# Reading an antibody interface with DprA-like DNA processing chain A

The starting design is an antibody Fv that sits across helices and neighbouring loops of its target, DprA-like DNA processing chain A.

Target sequence: MRRVLITGSRVWKDRSLVWHALGIELQRSPNGLTVVHGACPYGGADDIADRWAWGMRQEGHNVVPEPHRADWESYGKAAGPIRNQLMVDLGADVCLAFPLGVSRGTRHCMAAAEKAGIPVINFGDRS

Starting design: VH: EVQLVESGAEVKKPGSSVKVSCKASGDTFRNYAYSWVRQAPGQGLEWMGGINPIFRLINYAQKFQGRVTITADESTSTAYMELSSLRSEDTAVYYCARSLNDLLSGVDLPYAMGVWGQGTTVTVSS VL: QSALTQPASVSGSLGQSVTISCTGSSSKTLPMNLVSWYQQHPGKAPNLMIYDDKRPSGVSNRFSGSKSGNTASLTISGLQAEDEADYYCSSLNLLALLVFGGGTKLTVL

The prefixes H: and L: mark the antibody's heavy and light chains, target residues carry no prefix, and numbering is sequential along each chain. CDR-H3 reaches the target's loops at Lys13 and Arg126, CDR-H2 lies against Leu17, His20 and Phe123, and CDR-L3 covers a helical patch around Trp19 and Trp52.

All structures and binding effects here are computed, and none has been tested experimentally. Each round mutates the template, the best design so far, and is judged against it.

## Round 1

Q: Is H:G106N, in CDR-H3, likely to harm binding?

A: No, it is predicted to be highly beneficial. H:Gly106 offers only a backbone hydrogen bond to Lys13. Asparagine hydrogen-bonds to the backbone of Val11 and Lys13 and rests against Trp12, Lys13 and Leu100, while L:Thr29 gains contact with Glu59. Loops often leave backbone groups exposed, which probably suits an amide that can both donate and accept hydrogen bonds. This variant becomes the template.

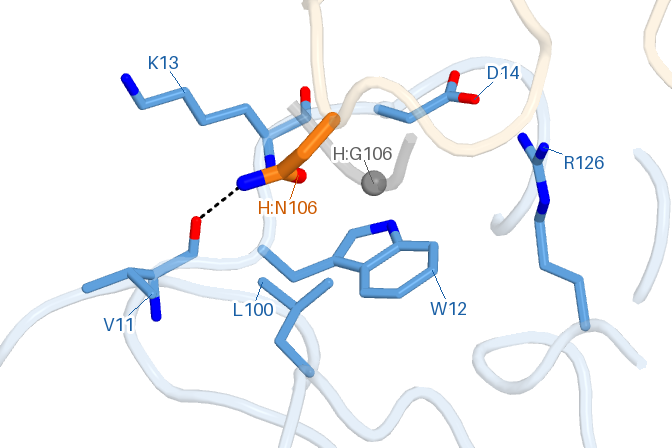
H:G106N is shown near Val11, Trp12, Lys13 and Leu100, with the old residue gray, the new one orange and target residues blue. Each close-up shows one of several predicted models, with close polar atoms joined by dashes; the description keeps to bonds found in a majority of the models.

## Round 2

Q: How do H:D108W and H:P110H, both in CDR-H3, rate as a combined modification?

A: Very harmful to binding, most likely. H:Asp108 forms a salt bridge with Arg15, whereas tryptophan only grazes Asp14 and Leu17. H:His110 gains a hydrogen bond to His20 where proline merely brushed Ser16, but H:Phe55 loses Leu17 and L:Leu34 loses Trp19. The missing salt bridge is a plausible cause, though the two mutations cannot be judged separately. The template stays.

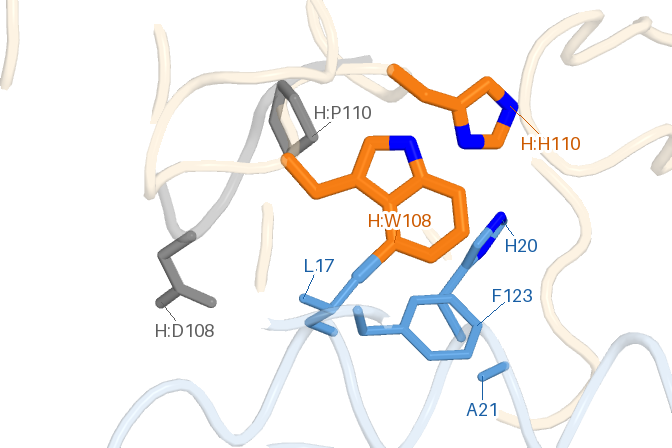
H:D108W and H:P110H appear with Leu17, His20, Ala21 and Phe123, the old binder laid onto the new pose.

## Round 3

Q: How would you characterise the binding outcome of H:N106W?

A: Predicted binding is greatly impaired. Tryptophan touches Trp12, Leu100, Gly124 and Arg126 but gives up asparagine's hydrogen bonds to Val11 and Lys13, and L:Thr29 loses Glu59. A larger nonpolar surface seems a poor substitute for those bonds, and H:Asn106 is kept.

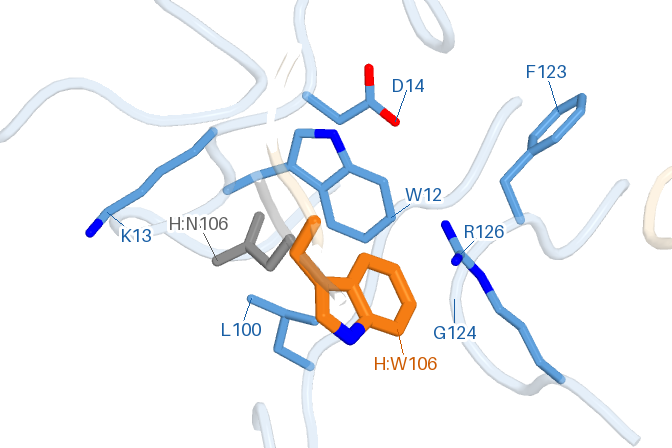
H:N106W is shown among Trp12, Lys13, Leu100, Gly124 and Arg126.

## Round 4

Q: If L:L92E were made in CDR-L3, would binding suffer?

A: Yes, it is expected to suffer. L:Leu92 lies against the helical residues Ser16 and Trp19. Glutamate hydrogen-bonds to Ser16 but leaves Trp19, as does L:Leu34, and L:Thr29 loses Glu59. The new bond probably cannot repay the loss of nonpolar contact with the indole ring. The leucine stays.

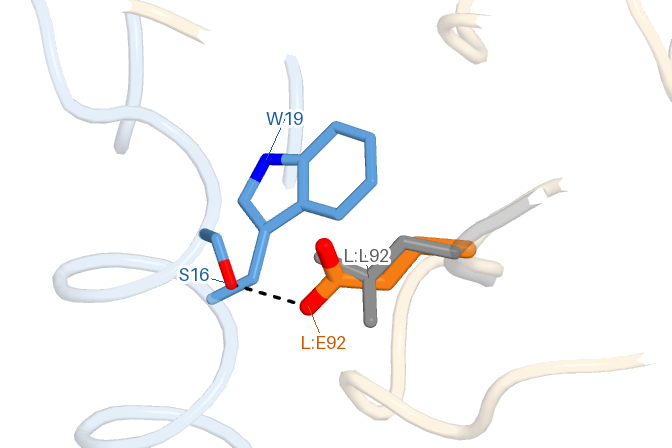
L:L92E is shown beside Ser16 and Trp19.

## Round 5

Q: Does H:R30Q, in CDR-H1, weaken or strengthen binding?

A: Neither; modelled binding is about the same. H:Arg30 hydrogen-bonds to the backbone of Ser127, while glutamine finds no lasting contact. Ser127 ends the target chain, and a bond to a potentially mobile terminus may be worth little. The template is unchanged.

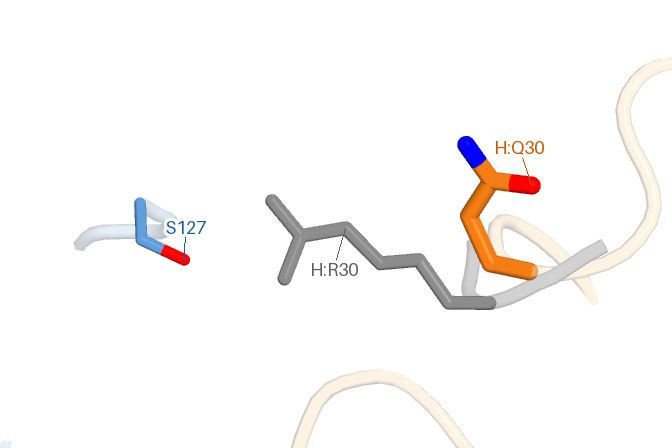
H:R30Q is shown with Ser127.

## Round 6

Q: Is the variant with H:F55H in CDR-H2 and L:N93T in CDR-L3 predicted to be the better binder?

A: Yes, it is predicted better. H:His55 keeps phenylalanine's contacts with Leu17 and Phe123 and adds a hydrogen bond to the Phe123 backbone. L:Thr93, like the asparagine before it, only skims Trp19. A ring that also hydrogen-bonds is a tempting explanation, but neither mutation is tested alone. Both enter the template.

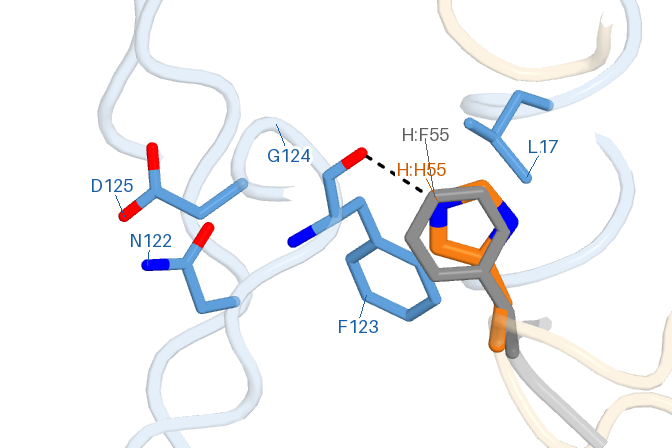
H:F55H is shown near Leu17, Asn122, Phe123 and Gly124.

## Round 7

Q: Are H:I54A in CDR-H2 and L:L94F in CDR-L3 likely to be harmful together?

A: Yes, they are predicted to harm binding. Alanine loses the contact H:Ile54 makes with Arg126, and H:Asn106 loses a hydrogen bond that it makes to the Asp14 backbone in the current template. L:Phe94 keeps leucine's contacts with Trp19, Trp52, Gly55 and Met56. The visible losses are in the heavy chain, but either mutation could be responsible. Neither is kept.

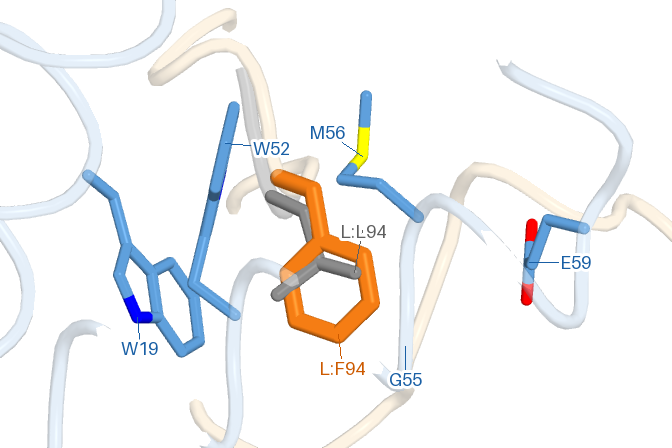
L:L94F is shown against Trp19, Trp52, Gly55 and Met56.

## Round 8

Q: How does H:N106S rate as a modification?

A: Harmful to binding, most likely. Serine makes only a backbone-to-backbone hydrogen bond with Lys13, giving up Val11, Trp12, Asp14 and Leu100. The template's salt bridge from H:Asp102 to Arg126 also disappears. Serine is polar but apparently too short to span this loop, and asparagine stays.

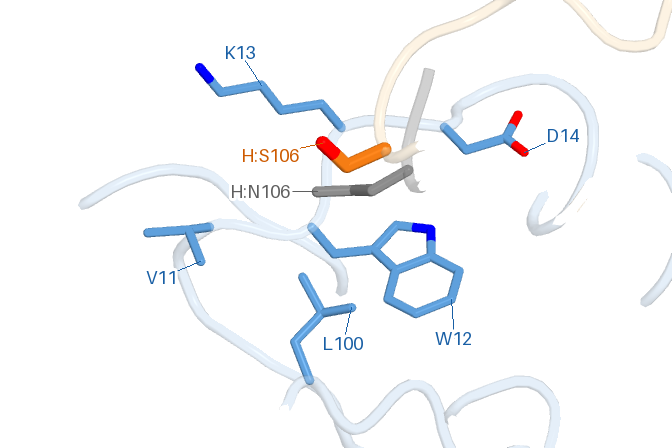
H:N106S is shown with Val11, Trp12, Lys13, Asp14 and Leu100.

## Round 9

Q: What is the binding outcome of H:P110G, in CDR-H3?

A: Computed binding improves. H:Pro110 now rests against Asp14, whereas glycine hardly reaches Ser16, so the contacts do not explain the gain. Removing proline's rigid ring may let the loop settle more comfortably. The mutation joins the template.

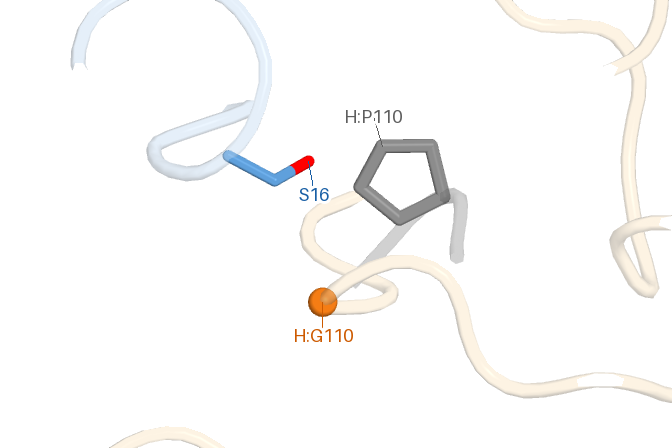
H:P110G appears near Ser16, with the old binder superimposed on the new pose.

## Round 10

Q: If H:L57V were made in CDR-H2, would binding suffer?

A: Yes, the prediction is that it would. H:Leu57 touches His20 on the helix and Phe123 in a loop. Valine keeps His20 but trades Phe123 for Ile24, suggesting that leucine's extra reach helps it bridge helix and loop. The template keeps leucine.

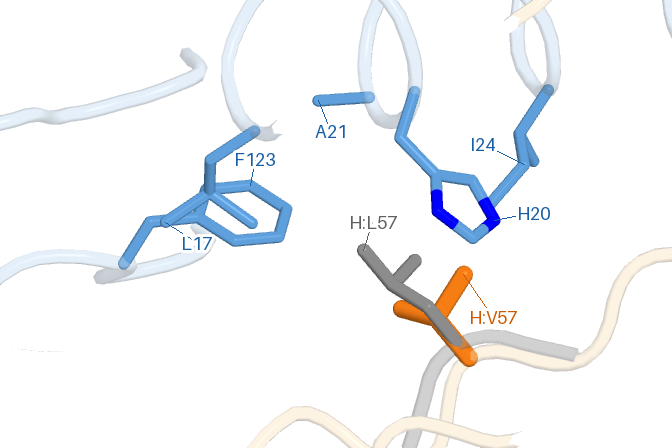
H:L57V is shown among Leu17, His20, Ile24 and Phe123.

## Round 11

Q: Does H:N106M weaken or strengthen binding?

A: It sharply weakens predicted binding. Methionine still meets Trp12 and Leu100 but makes none of asparagine's hydrogen bonds to Val11, Lys13 and Asp14. As with tryptophan, filling the space appears insufficient. The mutation is dropped.

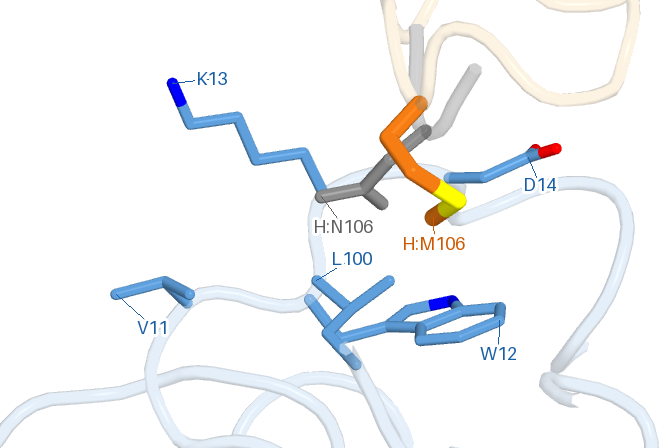
H:N106M is shown beside Val11, Trp12, Lys13, Asp14 and Leu100.

## Round 12

Q: Is the H:N106R variant predicted to be the better binder?

A: No, it is predicted worse. Arginine touches Trp12, Leu100 and Gly124, hydrogen-bonds to the Phe123 backbone and forms a salt bridge with Asp125. These new polar partners may explain why it costs less than methionine, yet they do not seem to replace asparagine's bonds to Val11, Lys13 and Asp14. The template stands.

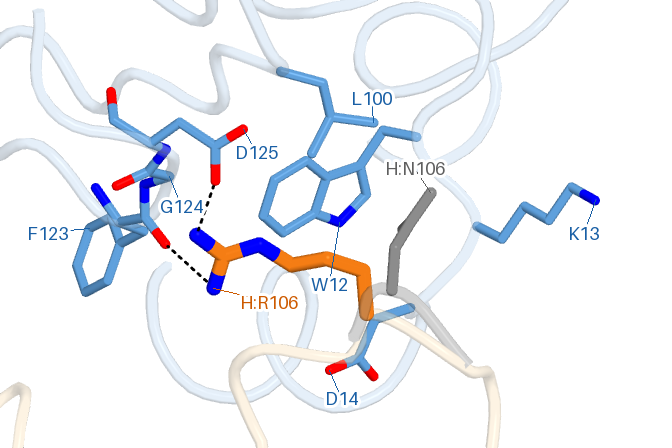
H:N106R is shown with Trp12, Leu100, Phe123, Gly124 and Asp125.

## Round 13

Q: Is H:Y111Q, in CDR-H3, likely to harm binding?

A: No, it is expected to be about neutral. H:Tyr111 lies against Ser16 and His20 and hydrogen-bonds to the latter, while glutamine only brushes Ser16. The contacts do not explain why this loss is tolerated. With no clear gain, the template keeps tyrosine.

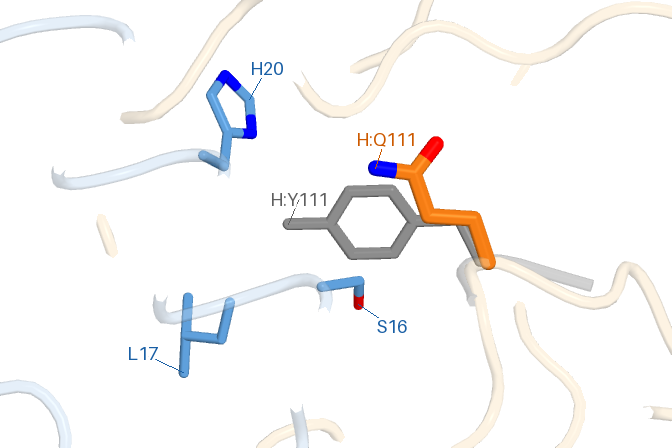
H:Y111Q is shown near Ser16, Leu17 and His20.

## Round 14

Q: How does L:L94F rate on its own?

A: Harmful to binding, most likely. Both residues contact Trp19, Trp52, Gly55 and Met56 and hydrogen-bond to Trp52 through their backbone, and H:Asn31 even gains a hydrogen bond to Arg126. These contacts leave the decline unexplained, though a flat ring may fit the patch less well than a branched chain. This mutation may therefore have contributed in round 7. Leucine stays.

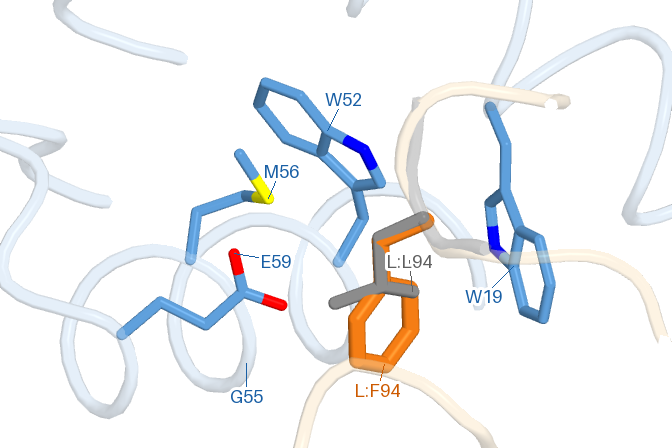
L:L94F is shown with Trp19, Trp52, Gly55, Met56 and Glu59.

## Round 15

Q: How would you characterise the binding outcome of H:D108S?

A: Predicted binding is impaired. H:Asp108 nestles against Lys13 and Arg15, holding the latter by a salt bridge and a hydrogen bond to its backbone. Serine bonds only to the Lys13 backbone, while H:Asn59 loses its hydrogen bond to His20 and H:Tyr111 leaves Ser16. Pairing with Arg15 seems to outweigh any repulsion between the aspartate and nearby Asp14. The mutation is not kept.

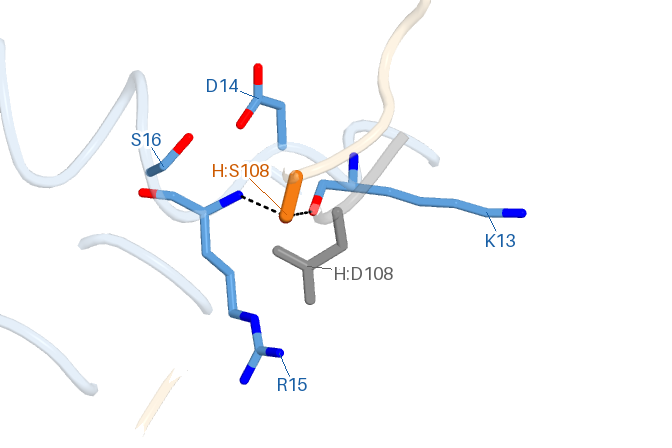
H:D108S is shown beside Lys13, Asp14, Arg15 and Ser16.

## The final design

The best design is the template from round 9, carrying H:F55H, H:G106N, H:P110G and L:N93T. It is predicted to bind far better than the start, and its interface is modelled with confidence.

Final design: VH: EVQLVESGAEVKKPGSSVKVSCKASGDTFRNYAYSWVRQAPGQGLEWMGGINPIHRLINYAQKFQGRVTITADESTSTAYMELSSLRSEDTAVYYCARSLNDLLSNVDLGYAMGVWGQGTTVTVSS VL: QSALTQPASVSGSLGQSVTISCTGSSSKTLPMNLVSWYQQHPGKAPNLMIYDDKRPSGVSNRFSGSKSGNTASLTISGLQAEDEADYYCSSLTLLALLVFGGGTKLTVL

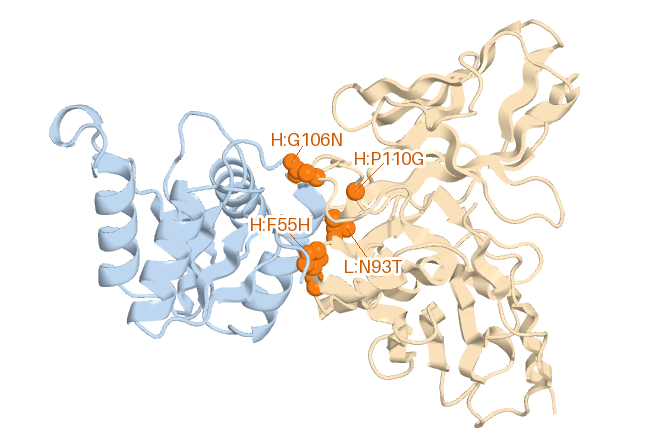
The whole final complex is shown with the target pale blue, the binder pale orange and the side chains that differ from the start as orange spheres.

## What this target wants from a binder

Along the target's Val11 to Arg15 stretch, the predictions favor precisely placed polar groups. The clearest preference is for H:Asn106, whose amide appears to match the loop backbone: glycine, tryptophan and methionine fare far worse, and serine and arginine also fall short. Beside it, H:Asp108 supplies a negative charge for Arg15.

On the helices, the predictions favor leucine: H:Leu57 between His20 and Phe123, L:Leu92 against Ser16 and Trp19, and L:Leu94 on the patch around Trp52. They argue against shortening the first to valine, charging the second with glutamate or enlarging the third to phenylalanine.

They also favor a flexible H:Gly110 over proline, and a hydrogen-bonding ring at H:His55, tested only alongside L:Thr93. H:Arg30 and H:Tyr111 each tolerate glutamine, so the predictions leave more freedom there than at the asparagine, aspartate and leucines that appear to carry the interface.